# Reading side-chain replacements in a flavodoxin minibinder

The starting design is a helical, 75-residue minibinder that sits against a helix and nearby loops of flavodoxin from Negativicoccus succinicivorans.

Target sequence: MAKPLIVYFSKTGHSKQLARLAQTLVGGDLCELNLVARYPENYILSVMRSGASLIAGELPKLRQIPDISAYREILLCYPLWWWELPTPVMRFLHDVDTTGKTIYPICSCGGGGLGKSVKRIRKLAPYAAVQKGIFIREADTNNKTAAESLAAYLAPLGK

Starting design: SRREEYRRLYRAFARREGVDPDDRRAVAKLYLRDVAEAESLEDQRRRLRARGYSPEEIDGIMTEGSRAMARILRQ

This is the structural model for those sequences.
Amino acid sequence: MAKPLIVYFSKTGHSKQLARLAQTLVGGDLCELNLVARYPENYILSVMRSGASLIAGELPKLRQIPDISAYREILLCYPLWWWELPTPVMRFLHDVDTTGKTIYPICSCGGGGLGKSVKRIRKLAPYAAVQKGIFIREADTNNKTAAESLAAYLAPLGK
Amino acid sequence: SRREEYRRLYRAFARREGVDPDDRRAVAKLYLRDVAEAESLEDQRRRLRARGYSPEEIDGIMTEGSRAMARILRQ
């Protein structure tokens, strides 16, 4: 049975926690997105630099482009920055061939839901089956509430 | 008010740099020029000081700049 690829981008660790939780629930391989030009240590400046990329219409370069050819299901774990999909995740979707893949968006946020992130994923992966997405509050990313919600969301995959 | 003062300083910043203060995207790009290169908030301030802005002007630019960017990106 093919395992999913669990791709995540995380600055404060919440999206990483969700990626690890998803791996516990459904198995699969973890893949962290790393930028060639790292964001600064300061979280606020990191979010601002991501905003600068959005304003300029530029995507940051990834240190490595993962080979997704062996995976049918891709889980995307990411924070919600500027009500949008973070630009490192946009770069990933721009650089890989998602044709025929099933994509499960998994967003961590303080509030406000998925923003524009799932719509963005669909635009960047038009030949993939992009699922409806789930958001998990940052306060809940390491507790039972997150585990129950994520398990329900990922149930189709585990079969 | 403090908010009105910061908005005034931010608009003056745009004019001083030769950017139409009503062109929100252009002013945001101007503001982000220094943010995109900064390694810390102190570095951002230092870059603006090197361009000749006073501490009060820098406070206004940094505060209103981030608010203006949020308004553009929220739409």
């Amino acid at each position: 049975m093919a395992k999913p690829l669990i791709v995540y981008f995380s600055k404060t660790g919440h999206s990483k926690q969700l990626a690890r939780l998803a791996q516990t629930l459904v198995g699969g391989d973890l893949c962290e997105l790393n930028l060639v030009a790292r964001y600064p240590e300061n979280y606020i400046l990191s979010v601002m630099r991501s905003g600068a990329s959005l304003i300029a219409g530029e995507l940051p370069k990834l240190r490595q482009i993962p080979d997704i050819s062996a995976y049918r299901e891709i889980l995307l774990c990411y924070p919600l920055w500027w009500w949008e999909l973070p630009t490192p995740v946009m770069r990933f979707l721009h650089d890989v061939d998602t044709t025929g893949k099933t994509i499960y968006p998994i967003c961590s946020c303080g509030g406000g839901g998925l923003g524009k992130s799932v719509k963005r994923i669909r635009k960047l992966a038009p030949y993939a089956a992009v699922q409806k997405g789930i958001f998990i509050r940052e306060a809940d990313t390491n507790n039972k509430t997150a585990a129950e919600s994520l398990a329900a969301y990922l149930a189709p995959l585990g079969k | 008010s403090r908010r009105e003062e910061y908005r005034r300083l931010y608009r003056a910043f745009a004019r001083r740099e030769g950017v139409d203060p009503d062109d929100r995207r252009a002013v945001a790009k101007l503001y982000l020029r220094d943010v995109a290169e900064a390694e810390s908030l102190e570095d951002q301030r230092r870059r603006l000081r090197a361009r000749g802005y006073s501490p009060e002007e820098i406070d206004g630019i940094m505060t209103e700049g981030s608010r203006a960017m949020a308004r553009i990106l929220r739409q």

Every structure and binding outcome here comes from computation rather than measurement.

On the binder's second helix, Leu32 and Val35 rest against target Ala52 and Met48, while binder Ala36 and Ala38 form backbone hydrogen bonds with target Arg49. Binder Leu41, on the third helix, meets target Leu45. The fourth helix covers a largely nonpolar target patch that includes Met48, Gly51, Leu54, Ile55, Trp82 and Trp83.

Each step modifies the incumbent, the best design so far, and is compared with it.

## Step 1: Ser40Met

Problem: Binder Ser40, in a loop, only grazes target Leu45. Should Ser40Met bind worse than the incumbent?

Solution: Yes, it is predicted to bind worse, and serine stays. The variant has no reliable modelled placement, so contacts cannot explain the loss.

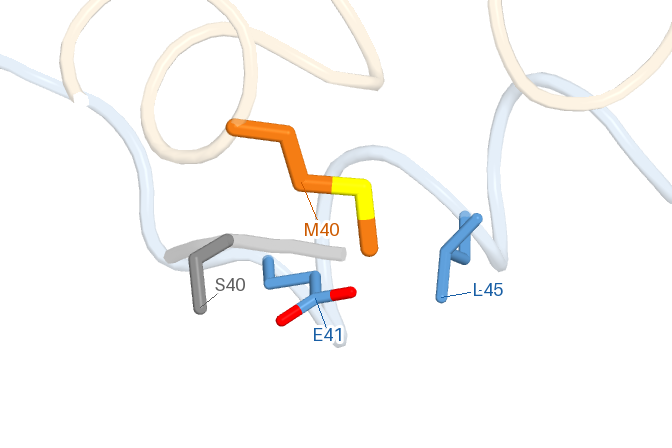
Ser40Met near target Glu41 and Leu45, with the old side chain gray, the new one orange and target residues blue. These views use one predicted model apiece and draw its polar contacts as dashes; the text follows the consensus of the predictions, so the two can differ.

## Step 2: Ala36Ile

Problem: Binder Ala36 makes a backbone hydrogen bond with target Arg49. Is Ala36Ile a gain, a loss or neutral for binding?

Solution: A predicted loss, so it is dropped. Its contacts are uncertain, but isoleucine branches close to the backbone and may sit awkwardly in this helix.

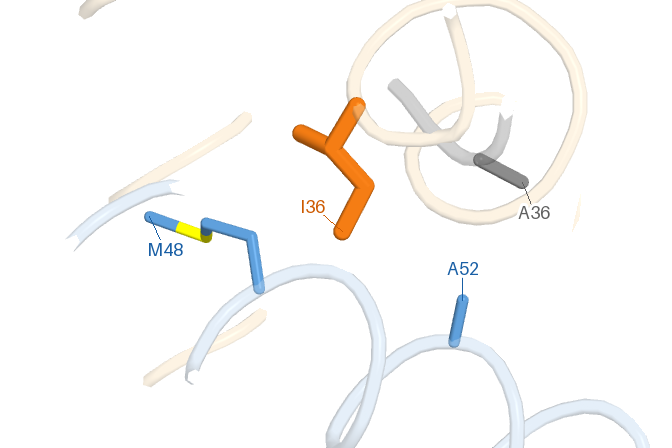
Ala36Ile overlaid on the incumbent's pose, beside target Met48 and Ala52.

## Step 3: Ala38Leu/Glu39Arg

Problem: In the binder's loop, Ala38 hydrogen-bonds to target Arg49, and Glu39 brushes target Pro40 and Leu45. How does Ala38Leu/Glu39Arg alter the interaction?

Solution: The predicted interaction is diminished, and neither replacement is kept. No dependable pose emerges. Added bulk or a positive charge near target Arg49 could be responsible.

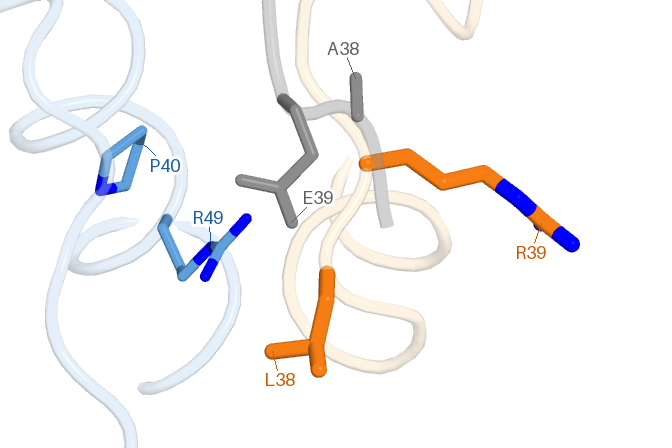
Ala38Leu/Glu39Arg overlaid on the incumbent's pose, with target Pro40 and Arg49.

## Step 4: Ser40Arg

Problem: Will Ser40Arg, at the loop position that skims target Leu45, let the binder engage more strongly?

Solution: No, it is expected to engage less strongly, and the incumbent stands. The geometry is unresolved, though the loss of serine may matter more than what replaces it.

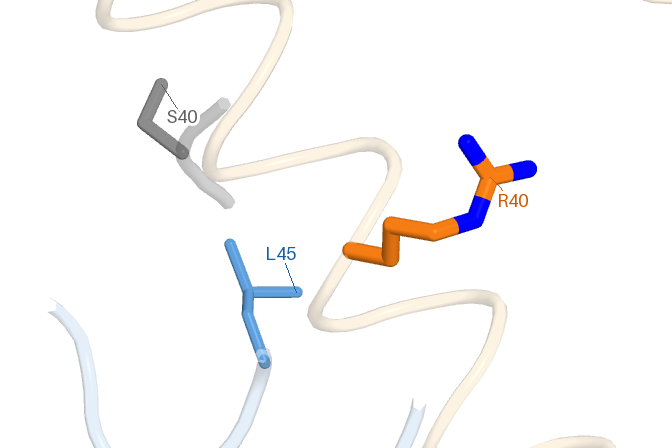
Ser40Arg superimposed on the incumbent's pose, near target Leu45.

## Step 5: Asp34Glu/Ala36Leu

Problem: On the binder's second helix, Asp34 has no lasting target contact, while Ala36 hydrogen-bonds to target Arg49. Would Asp34Glu/Ala36Leu strengthen the grip?

Solution: No, the pair weakens the predicted grip and is set aside. With two replacements and no trustworthy structure, neither can be singled out.

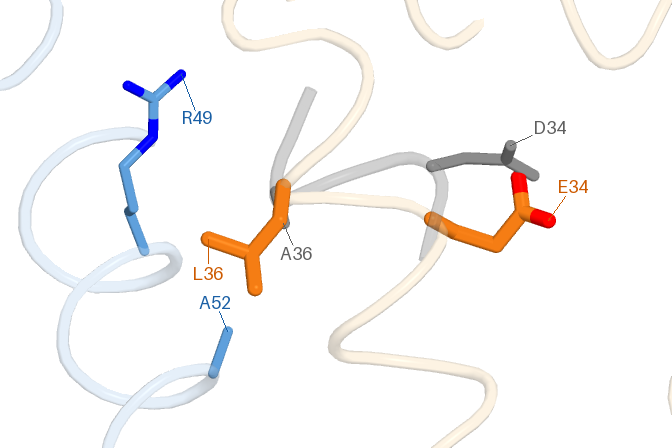
Asp34Glu/Ala36Leu overlaid on the incumbent's pose, with target Arg49 and Ala52.

## Step 6: Ser66Val/Met69Tyr

Problem: On the binder's fourth helix, Ser66 touches target Met48, and Met69 lies against target Met48, Gly51 and Trp82. Should Ser66Val/Met69Tyr bind worse than the incumbent?

Solution: Yes, predicted binding is worse, and the pair is dropped. Its placement is uncertain. A rigid tyrosine ring may fit poorly where flexible methionine lies, although that replacement is not tested alone.

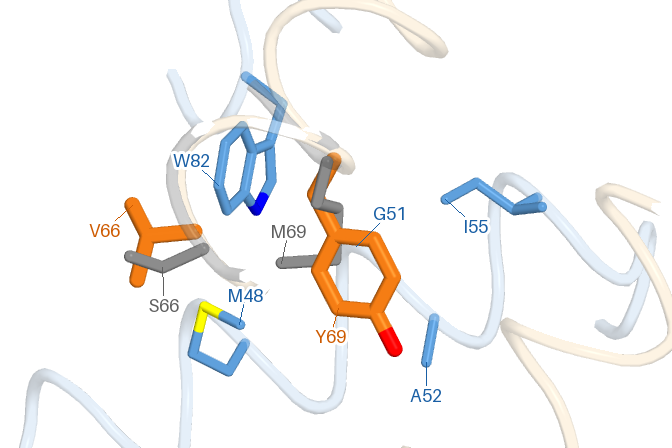
Ser66Val/Met69Tyr among target Met48, Gly51, Ala52, Ile55 and Trp82.

## Step 7: Ser40Leu

Problem: Binder Ser40 makes only glancing contact with target Leu45. Does Ser40Leu count as a gain, a loss or neutral?

Solution: A computed loss, so serine remains. Pairing two leucines sounds attractive, but no convincing bound arrangement supports the idea.

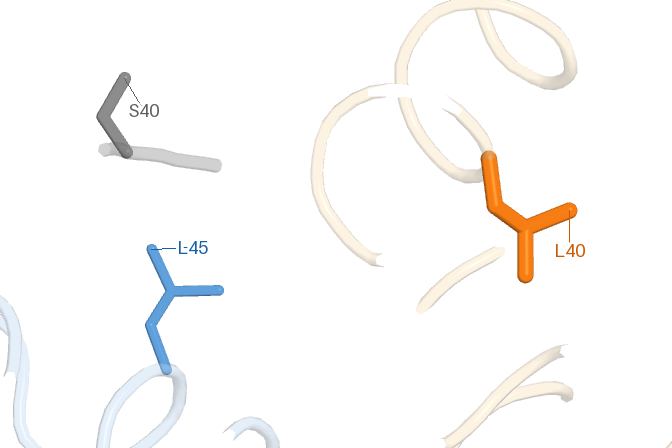
Ser40Leu laid over the incumbent's pose, beside target Leu45.

## Step 8: Leu32Ala/Leu41Pro

Problem: Binder Leu32 rests on target Ala52, and binder Leu41 on target Leu45. What does Leu32Ala/Leu41Pro do to the interaction?

Solution: It diminishes the modelled interaction and is not carried forward. The new contacts are unknown. Proline restricts the backbone and might disturb the third helix, but its effect cannot be separated from the alanine's here.

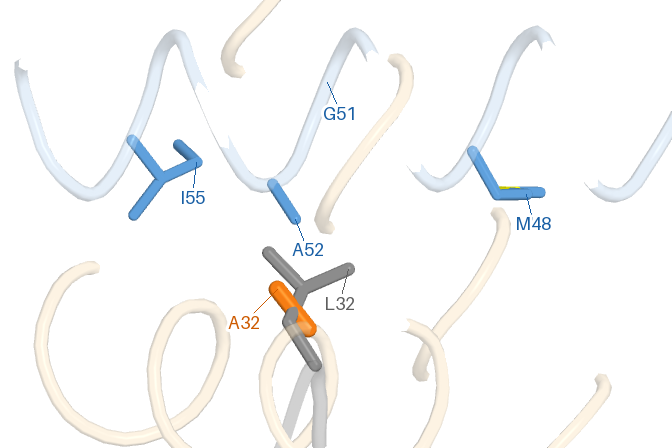
Leu32Ala overlaid on the incumbent's pose, with target Met48, Gly51, Ala52 and Ile55.

## Step 9: Leu73Tyr

Problem: Binder Leu73, on the fourth helix, nestles among target Gly51, Leu54, Ile55 and Trp82 and makes a backbone hydrogen bond with target Lys116. Will Leu73Tyr make the binder engage more strongly?

Solution: No, weaker engagement is predicted, and leucine stays. The pose is unreliable, but this nonpolar hollow may be too tight for a hydroxyl-bearing ring.

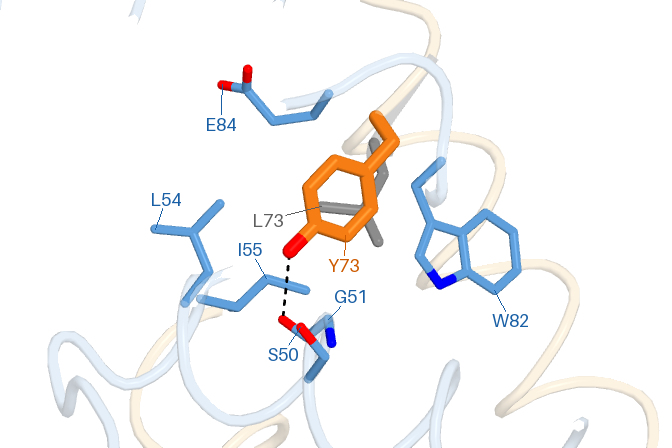
Leu73Tyr with target Ser50, Gly51, Leu54, Ile55, Trp82 and Glu84.

## Step 10: Leu73Tyr/Arg74Val

Problem: Binder Leu73 fills that hollow, and its neighbour Arg74 leans on target Trp83. Would Leu73Tyr/Arg74Val tighten the grip?

Solution: No, the computed grip loosens, and both are discarded. No clear pose results. Valine evidently fails to rescue the tyrosine, though its own effect is unknown.

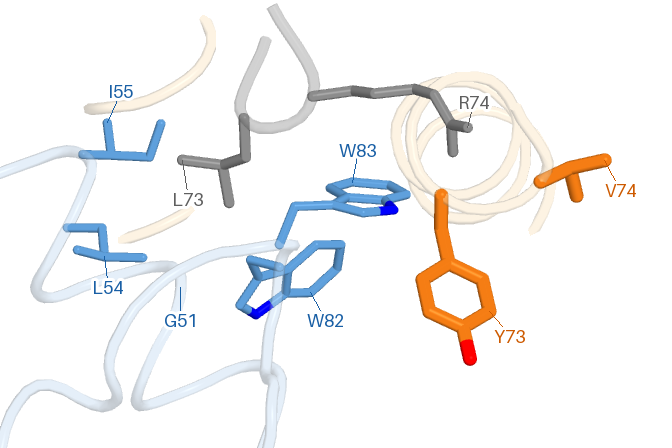
Leu73Tyr/Arg74Val overlaid on the incumbent's pose, with target Gly51, Leu54, Ile55, Trp82 and Trp83.

## Step 11: Ser40Trp

Problem: Binder Ser40 scarcely reaches target Leu45. Should the much larger side chain of Ser40Trp make binding worse?

Solution: Yes, it is predicted to be worse, and the incumbent holds. Again no firm placement emerges. Serine just before a helix often caps it with a hydrogen bond, which could explain why methionine, arginine, leucine and tryptophan all lose.

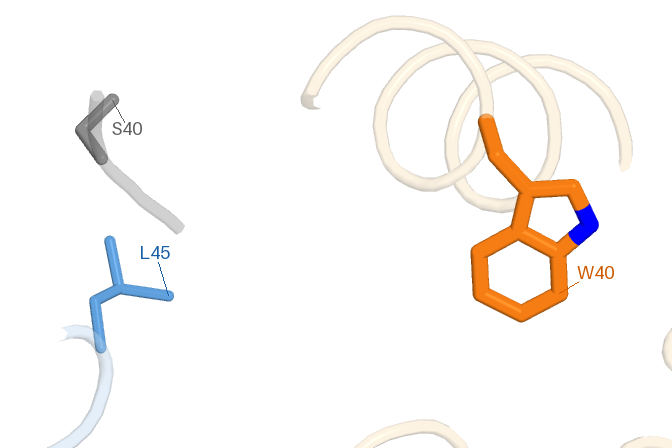
Ser40Trp superimposed on the incumbent's pose, near target Leu45.

## Step 12: Glu37Phe/Leu73Gln

Problem: Binder Glu37, on the second helix, brushes target Arg49, while binder Leu73 occupies the hollow beside target Trp82. Is Glu37Phe/Leu73Gln a gain, a loss or neutral?

Solution: A predicted loss, leaving the starting design in place. Contacts cannot be assigned. Burying polar glutamine is plausibly costly, though phenylalanine may also contribute.

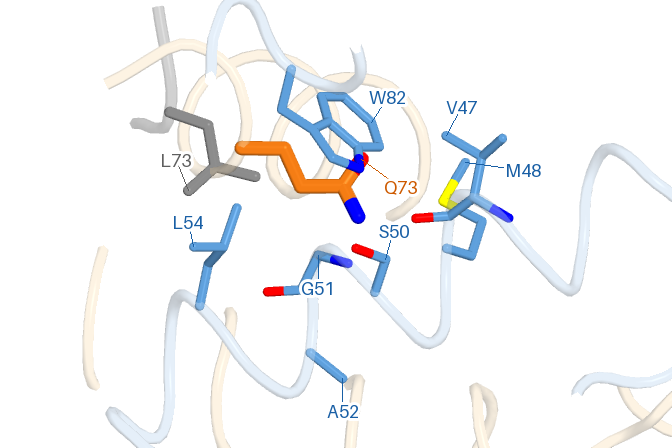
Leu73Gln with target residues including Met48, Gly51, Leu54 and Trp82.

## Step 13: Leu32Ala/Ser66Val

Problem: Binder Leu32 contacts target Ala52, and binder Ser66 contacts target Met48. How does Leu32Ala/Ser66Val alter the interaction?

Solution: The predicted interaction is enhanced, and this variant becomes the incumbent. Both positions keep their partners, while binder Ile72 loses contact with target Ile55. Valine may suit the nonpolar methionine better than serine does, and alanine may let the second helix settle closer.

Neither earns the credit alone. Each appears earlier in a losing pair, so a pair's result need not describe its members.

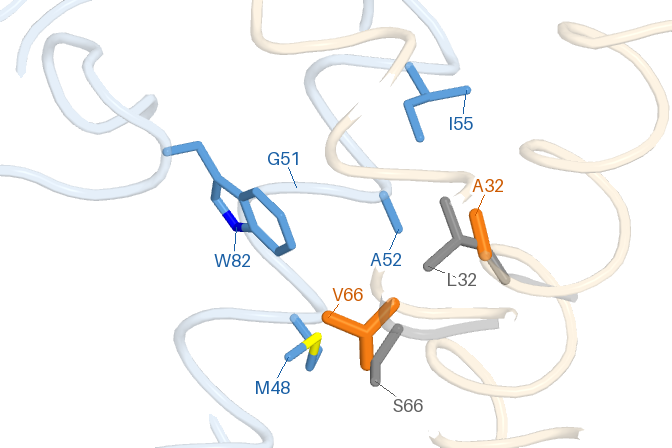
Leu32Ala/Ser66Val with target Met48, Gly51, Ala52, Ile55 and Trp82.

## Step 14: Ala36Leu

Problem: Binder Ala36 still makes its backbone hydrogen bond with target Arg49. Will Ala36Leu let the binder engage more strongly?

Solution: Yes, far more strongly in the prediction, and it joins the incumbent. Leu36 keeps the hydrogen bond and reaches target Ala52. Binder Val35 also gains contact with target Ala52, and binder Ala28 with target Ile55, suggesting a better-seated second helix.

Leucine suits helices better than the isoleucine of step 2, yet it also appears in the losing pair of step 5. Either Asp34Glu hurts there, or extra bulk at position 36 helps only once Leu32Ala/Ser66Val is present.

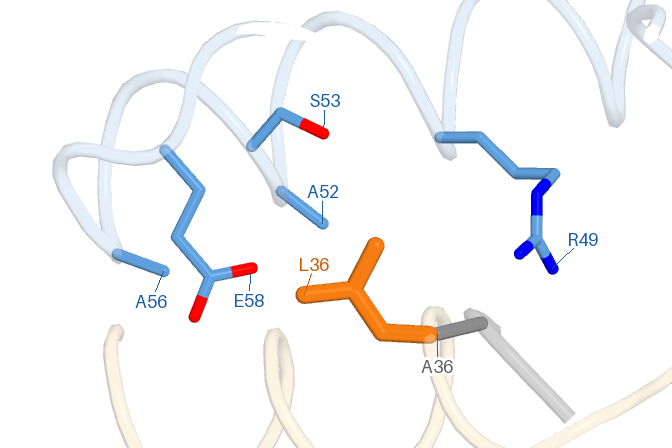
Ala36Leu beside target Arg49, Ala52, Ser53, Ala56 and Glu58.

## Step 15: Leu41Ile

Problem: In this incumbent, binder Leu41 only grazes target Leu45. Would Leu41Ile strengthen the grip?

Solution: No, predicted binding stays roughly where it was, and the incumbent is retained. Isoleucine touches target Leu45 just as lightly, probably because it adds no reach.

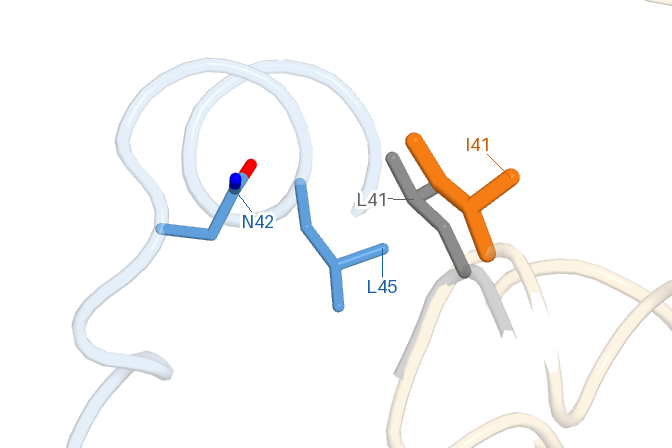
Leu41Ile near target Asn42 and Leu45.

## Step 16: Arg25Ala/Leu41Phe

Problem: Binder Arg25, on the second helix, has no persistent target contact, and binder Leu41 skims target Leu45. Should Arg25Ala/Leu41Phe bind worse than the incumbent?

Solution: No, it is predicted to bind better, and both replacements are kept. Phe41 lies against target Asn42, Ile44 and Leu45, although binder Val35 loses a backbone hydrogen bond with target Arg49. The broad ring plausibly covers surface that leucine and isoleucine miss, but a contribution from Arg25Ala cannot be excluded.

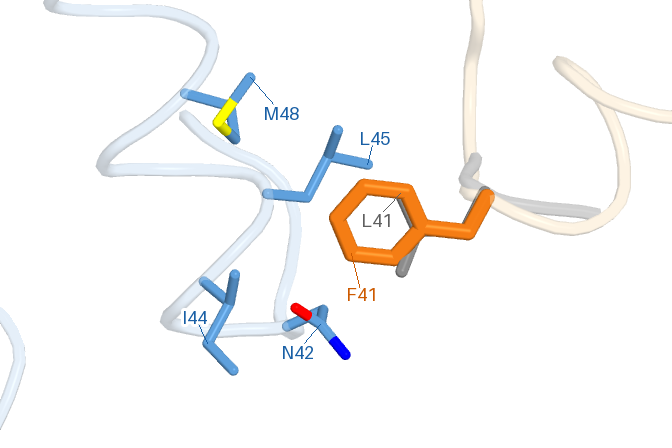
Leu41Phe with target Asn42, Ile44, Leu45 and Met48.

## The resulting design

The best design carries Arg25Ala/Leu32Ala/Ala36Leu/Leu41Phe/Ser66Val. It is predicted to bind far better than the start, with a confidently modelled interface.

Final sequence: SRREEYRRLYRAFARREGVDPDDRAAVAKLYARDVLEAESFEDQRRRLRARGYSPEEIDGIMTEGVRAMARILRQ

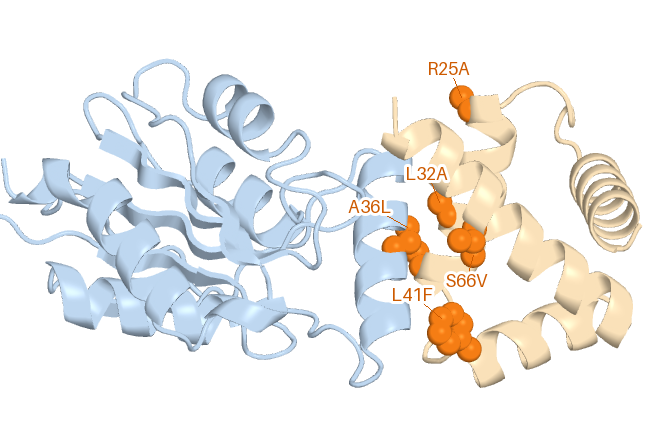
The whole final complex, with the target pale blue, the binder pale orange and side chains that differ from the start as orange spheres.

## What this target wants from a binder

The predictions favor nonpolar side chains of well-matched size along the target helix from Ile44 to Ile55. On the binder's second helix, that means small Ala32 together with Val35 and Leu36 around target Ala52. An aromatic ring at binder position 41 covers target Ile44 and Leu45, and binder Val66 meets target Met48, though each is supported only as part of a pair.

Binder Met69 and Leu73 carry the contact around target Gly51, Ile55 and Trp82, while binder Arg74 rests on target Trp83. Backbone hydrogen bonds link binder Ala38 to target Arg49, and binder Leu73 and Gln75 to target Lys116.

The predictions disfavor large replacements for binder Ser40, tyrosine at 73 and, at least in the starting design, isoleucine at 36. Proline at 41, tyrosine at 69, glutamine at 73 and Ala38Leu/Glu39Arg also deserve caution, although the evidence against them comes only from paired replacements.